Student: The target is a DUF982 domain-containing protein from the Rhizobium/Agrobacterium group: MPSTTRWMPPVKIGNASIIGPLEAHHFMMKRWPHVKGAKFALAHMAILAALDGRQTSQEARASFDRAVKEACLN

The starting binder is a nanobody: QVQLVETGGGLVQPGGSLKLSCAASGSISSALYTGWYRQAPGKQRELVATMMGNGITASEDSVKGRFTISRDNAKNTVYLQMNSLKPEDTAVYYCNAIFIRGGWRQYWGQGTQVTVSS

Predicted starting complex, target first:
Amino acid sequence: MPSTTRWMPPVKIGNASIIGPLEAHHFMMKRWPHVKGAKFALAHMAILAALDGRQTSQEARASFDRAVKEACLN
Amino acid sequence: QVQLVETGGGLVQPGGSLKLSCAASGSISSALYTGWYRQAPGKQRELVATMMGNGITASEDSVKGRFTISRDNAKNTVYLQMNSLKPEDTAVYYCNAIFIRGGWRQYWGQGTQVTVSS
């Protein structure tokens, strides 16, 4: 069940804890700031690939962390 | 349904250039992402470059500065300009489009072969 793989530890964004790729996808679609950079795009591609089983959940986590730093959400 | 058709692949010498085209049968102006992947023999399909609907682009480090993604919405076409080609760039190149409408949907082309060899 790829969508149930948890990130250990979760990625923290303010009060939110992002526990995996599906939650990250939803956060990126619904709660991300309006201005988006290149690392947002790379992370989103990695997250969708992980949800499709084409990349690992941990690769997606690493890419998501970089996007969070780019957006100064950490 | 969207169909994607890649053209522009071929055999080229190291240091050469190619421009790939991806023609879409339906509108890609509303796509969340459009982009290019490649797959070398025995390897997994990997992202090369992608463009968000708002025009922001991103590319893998190995092609940064050599490959440029662009889009012509009037022609429903996405391009990949490939310069300073290396033997390591040899792969089948696939066009991809991702839409968000009640969930995400991905569409893939059939691929076009790029071979970089002396």
């Amino acid at each position: 069940m790829p969508s149930t793989t948890r990130w250990m530890p979760p990625v923290k964004i303010g009060n939110a804890s992002i526990i995996g790729p599906l939650e990250a996808h939803h956060f990126m679609m619904k709660r991300w700031p309006h201005v988006k950079g290149a690392k947002f795009a790379l992370a989103h591609m990695a997250i969708l690939a992980a949800l499709d089983g084409r990349q690992t959940s941990q690769e997606a986590r690493a890419s998501f962390d970089r996007a969070v730093k780019e957006a100064c959400l950490n | 349904q969207v169909q994607l058709v890649e053209t522009g692949g071929g055999l080229v010498q190291p240091g050469g250039s190619l421009k790939l085209s991806c023609a879409a049968s339906g509108s890609i102006s509303s796509a969340l992402y459009t982009g290019w992947y490649r797959q070398a023999p025995g390897k997994q399909r990997e992202l090369v470059a992608t463009m968000m609907g708002n025009g922001i682009t991103a590319s893998e480090d190995s092609v940064k500065g050599r490959f440029t993604i662009s889009r012509d919405n009037a022609k429903n076409t996405v391009y990949l300009q490939m310069n300073s080609l290396k033997p390591e760039d040899t792969a089948v190149y696939y066009c991809n489009a991702i839409f968000i409408r009640g969930g995400w949907r991905q569409y893939w082309g059939q691929g076009t072969q790029v071979t970089v060899s002396s």

How does it sit?

Tutor: Mostly against helices. Binder Y33 in CDR1 lies against target A41, H44 and M45, while binder L47, T50 and I98 also meet M45. CDR2 covers the target from K36 to L42, and CDR3 reaches target H25, M29, L48, L51 and D52. Every structure and binding outcome here is computed rather than measured.

Student: What does the binder variant L32->T/I56->F do?

Tutor: L32 grazes target M29 and H44, and I56 grazes target K36, G37 and A38. The pair is predicted to be neutral, so the starting design stays. T32 makes no lasting contact, while F56 rests on target K36 and G37. Added CDR3 hydrogen bonds bring no evident gain.

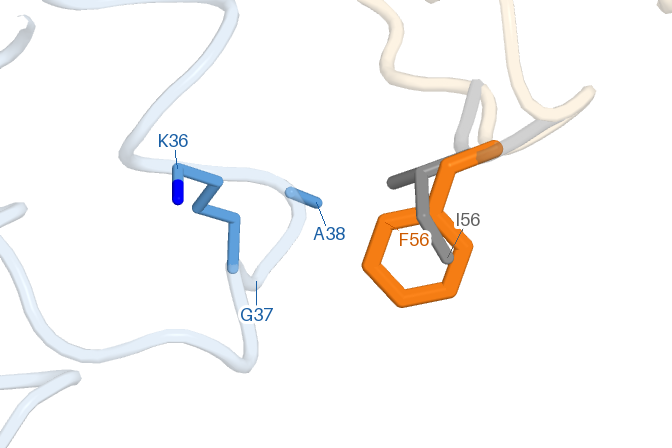
I56->F beside target K36, G37 and A38, with the old side chain gray, the new orange and the target blue. Only one of the repeated predictions is pictured each time, with dashes for its possible hydrogen bonds; the text goes by what most predictions agree on, which may be fewer bonds.

Student: And G53->S/I100->M?

Tutor: G53 has no stable contact, and I100 touches target M29. Predicted affinity rises, making this the best design so far. S53 stays free, M100 meets target H25, and binder Q106 gains a hydrogen bond to target R54. Flexible methionine may fit better than branched isoleucine, but neither substitution is isolated.

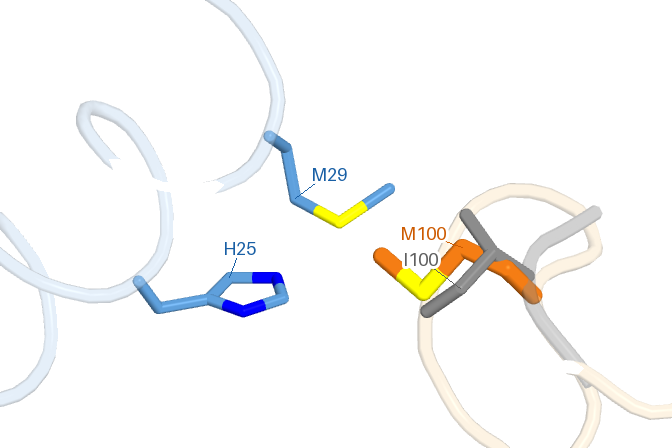
I100->M with target H25 and M29.

Student: What about Y33->T/S59->R?

Tutor: Besides its packing, Y33 hydrogen-bonds to target H44; S59 skims target L42. This is predicted to be severely damaging. No reliable binding arrangement emerges, perhaps because threonine cannot fill the ring's space.

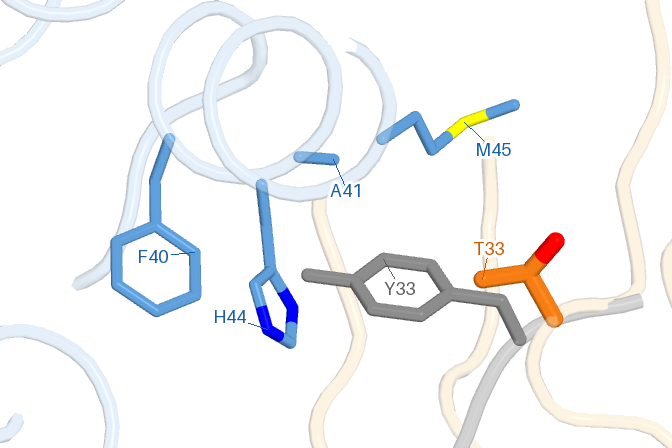
Y33->T with target F40, A41, H44 and M45.

Student: How does A58->S/Q106->K fare?

Tutor: A58 nestles against target A38 and L42, and Q106 hydrogen-bonds to target D52 and R54. Predicted affinity falls sharply, and the binder's placement becomes uncertain. Polar serine may suit that nonpolar spot poorly, or lysine may repel target R54.

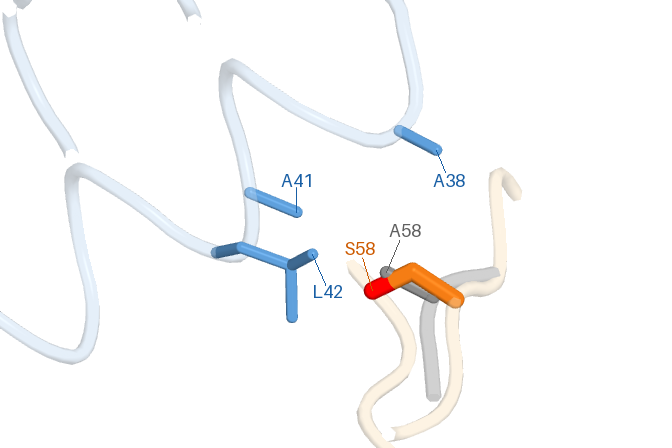
A58->S, overlaid on the earlier pose, with target A38, A41 and L42.

Student: And L32->G/Y33->F?

Tutor: L32 now touches target M29, and Y33 holds target A41, H44 and M45. Predicted affinity is much lower. G32 loses contact, while F33 keeps the packing but lacks the hydroxyl that bonds to H44. That bond may matter, though glycine could also loosen the loop.

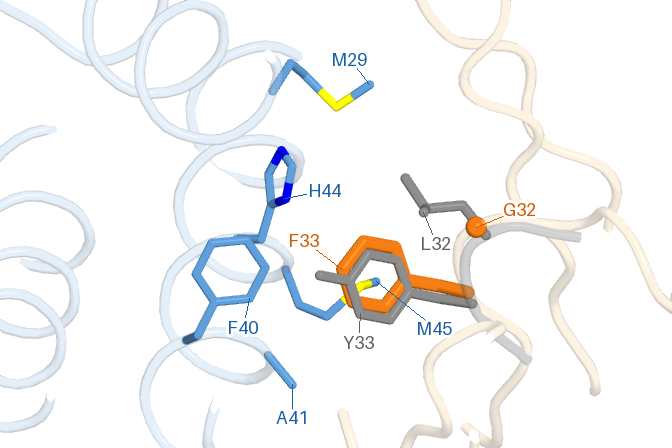
L32->G/Y33->F with target M29, A41, H44 and M45.

Student: What happens with A58->P/S59->T?

Tutor: A58 contacts target A38 and L42, and S59 brushes the latter. The variant is predicted to impair binding. P58 keeps alanine's partners, T59 has none, and neighbouring contacts shift, with binder M52 trading target F40 for G37. Proline may distort the backbone.

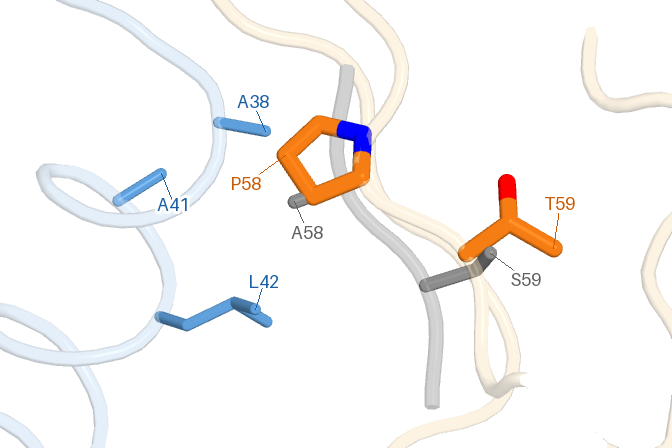
A58->P/S59->T with target A38, A41 and L42.

Student: And N54->S/W104->F?

Tutor: N54 has no regular partner; W104 touches target H25, L48 and L51 and hydrogen-bonds to D52. This is predicted to be beneficial, and both substitutions carry forward. S54 remains free and F104 retains target H25 and L48. CDR3 actually loses contacts, including the bond to target R54, so the contacts do not explain the gain.

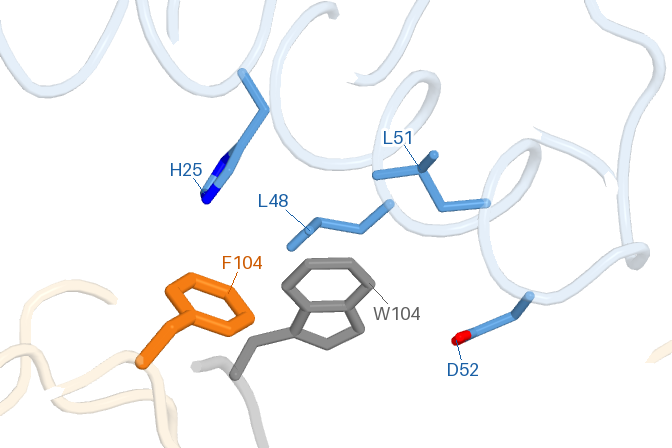
W104->F with target H25, L48, L51 and D52.

Student: What of T50->K/Q106->Y?

Tutor: T50 rests on target M45, while Q106 now only grazes target L48 and D52. The pair is predicted to be strongly deleterious, with no dependable model of the complex. A long, charged lysine may fit badly against methionine, though tyrosine could contribute.

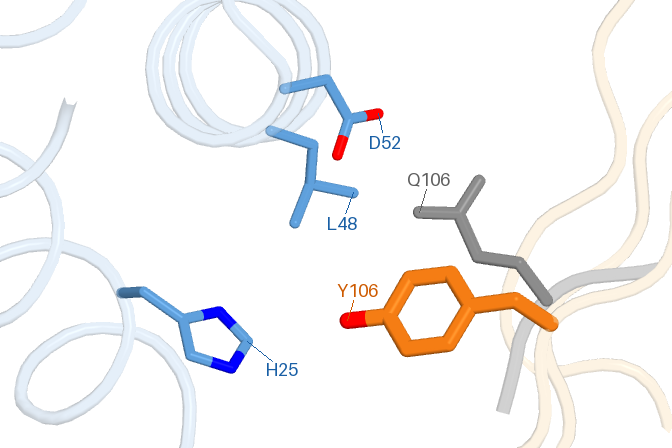
Q106->Y, overlaid on the earlier pose, with target H25, L48 and D52.

Student: How about S54->N/M100->F?

Tutor: S54 is free, and M100 now lies against target M29. Predicted affinity falls steeply. N54 brushes target K36 and F100 still meets M29, so contacts explain little. Earlier designs accommodate N54, which casts suspicion on the rigid ring.

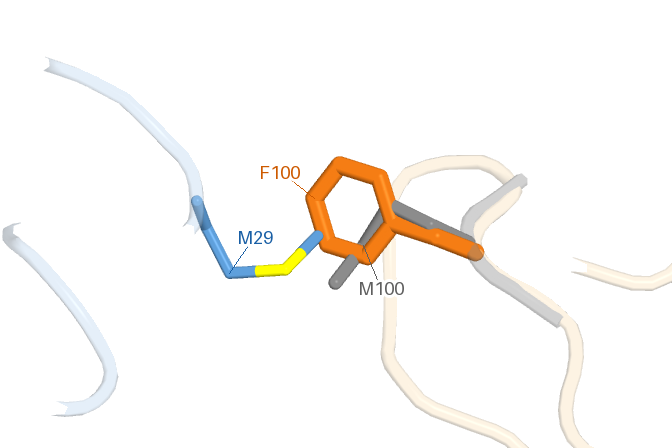
M100->F with target M29.

Student: And I56->L/A58->V?

Tutor: I56 covers target G37 and A38; A58 meets target A38 and L42. Predicted affinity is lower. Those contacts persist and V58 adds target A41, but binder I98 loses target M45. Extra bulk may nudge the binder out of position.

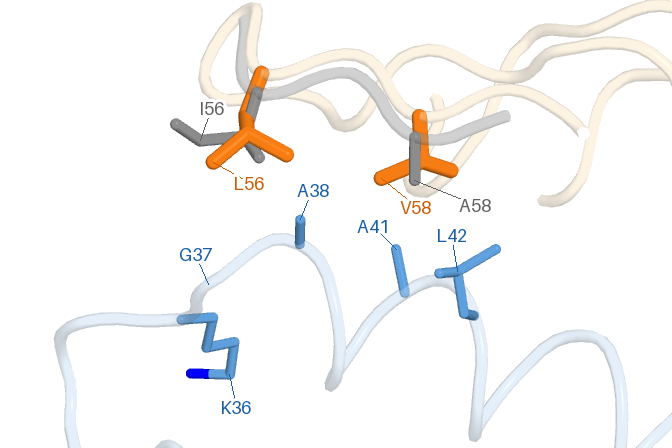
I56->L/A58->V with target G37, A38, A41 and L42.

Student: What does Y33->L/S59->D do?

Tutor: Y33 engages target A41, H44 and M45, and S59 lightly touches target L42. This is predicted to impair binding greatly, leaving no trustworthy arrangement. Leucine is hydrophobic, but the missing ring and hydroxyl may matter, as may aspartate's charge.

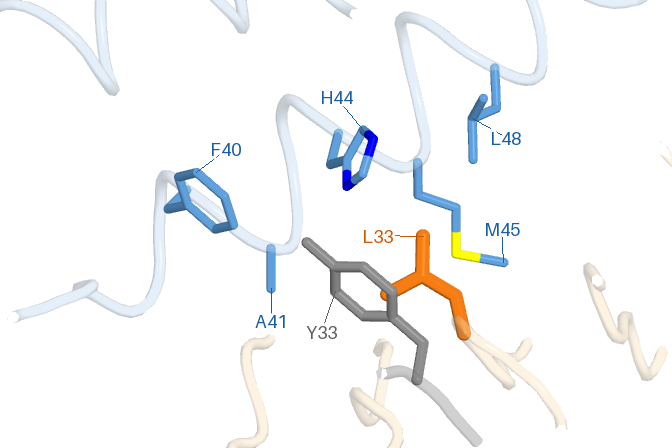
Y33->L with target A41, H44, M45 and L48.

Student: And I56->L/I98->L?

Tutor: I56 sits on target G37 and A38, and I98 on target M45. The variant is predicted to be damaging. L56 keeps only G37, L98 merely skims target L48, and CDR3 loses target H25 and M29. Since size is unchanged, side-chain branching probably matters.

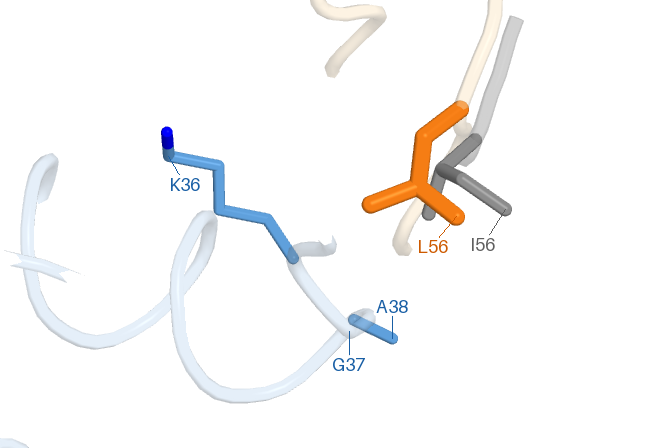
I56->L with target K36, G37 and A38.

Student: What about L32->D/I56->V?

Tutor: L32 touches target M29, and I56 target G37 and A38. This is predicted to improve binding and becomes the best design so far. D32 has no lasting contact and V56 keeps G37. Binder M100 now spans target H25, M29 and H44, which may outweigh binder F104 leaving H25 and binder K64 approaching the similarly charged target K39. Either substitution could be responsible.

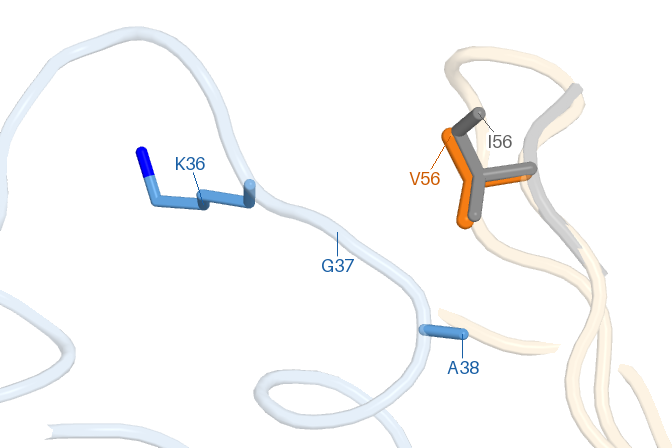
I56->V with target K36, G37 and A38.

Student: How does Y33->S/A58->L fare?

Tutor: Y33 lies against target A41, H44 and M45, and A58 against target A38 and L42. Predicted affinity is far lower, and no convincing complex forms in the model. Serine may leave a gap while leucine crowds the helix.

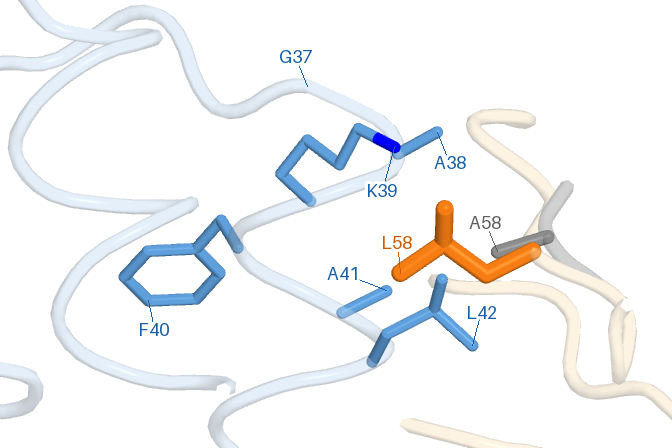
A58->L, overlaid on the earlier pose, with target A38, A41 and L42.

Student: And S59->R/F104->L?

Tutor: S59 grazes target L42, and F104 touches target L48. The pair is predicted to be tolerated, without gain, so it is not kept. Both contacts persist, suggesting that L48 needs no aromatic partner. Tolerance of R59 here also points toward Y33->T as the problem in their earlier pairing.

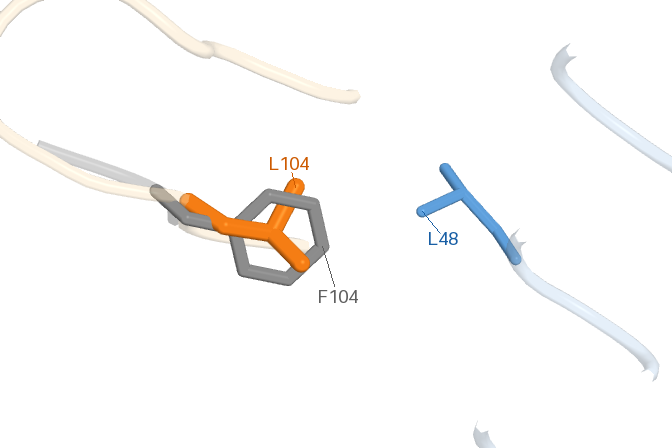
F104->L with target L48.

Student: What happens with Y33->D/M100->V?

Tutor: Y33 meets target A41, H44 and M45; M100 meets target H25, M29 and H44. This is predicted to be highly deleterious, with the binder's position unresolved. Aspartate may bury a charge, and valine may lack the reach.

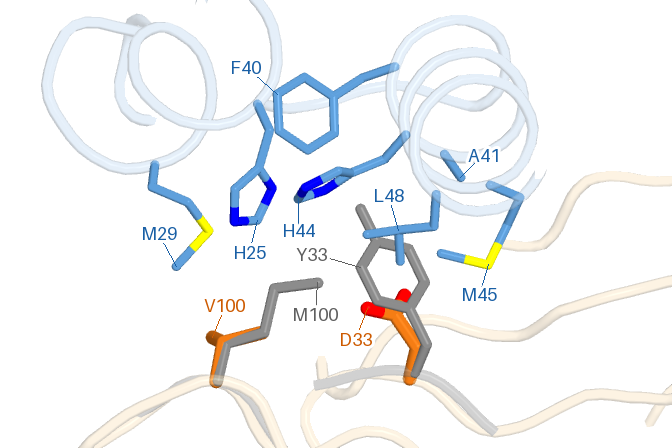
Y33->D/M100->V, overlaid on the earlier pose, with target H25, M29, A41, H44 and M45.

Student: And M52->F/M100->Y?

Tutor: M52 lies along target K36, F40 and A41, and M100 along target H25, M29 and H44. Predicted affinity falls a long way, and no credible placement emerges. Rigid rings may not fit where methionines can bend.

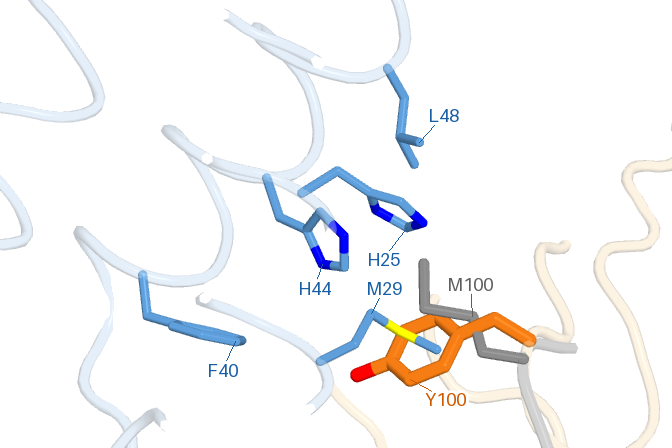
M100->Y with target H25, M29 and H44.

Student: Which design is best overall?

Tutor: The one carrying L32->D/G53->S/N54->S/I56->V/I100->M/W104->F, with a confidently modelled interface and much higher predicted affinity than the start: QVQLVETGGGLVQPGGSLKLSCAASGSISSADYTGWYRQAPGKQRELVATMMSSGVTASEDSVKGRFTISRDNAKNTVYLQMNSLKPEDTAVYYCNAIFMRGGFRQYWGQGTQVTVSS

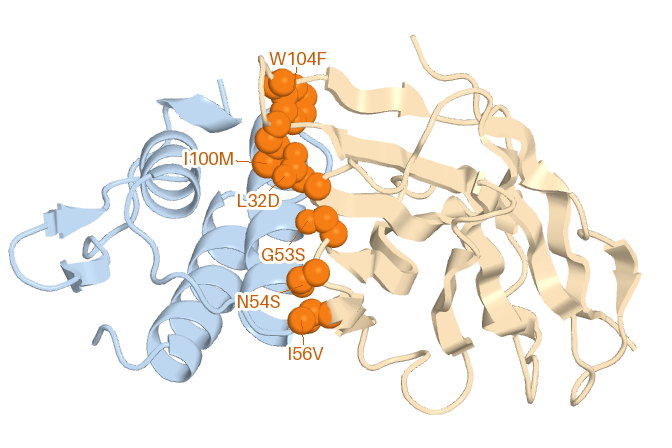
The final complex, with the target pale blue, the binder pale orange and side chains that differ from the start as orange spheres.

Student: What does this target want from a binder?

Tutor: The predictions favor closely fitted, largely nonpolar packing around Y33, whose ring meets target A41, H44 and M45 and whose hydroxyl bonds to H44. Binder L47, T50 and I98 surround target M45. Flexible methionines are favored at binder 52, beside target F40, and at binder 100, across target H25, M29 and H44. Small A58 suits target A38 and L42, V56 suits target G37, and phenylalanine or leucine at binder 104 covers target L48.

Because substitutions come in pairs, individual preferences remain inferences. Still, the predictions argue against replacing binder Y33, A58 or I98, putting lysine at 50, or introducing aromatic rings at 52 or 100.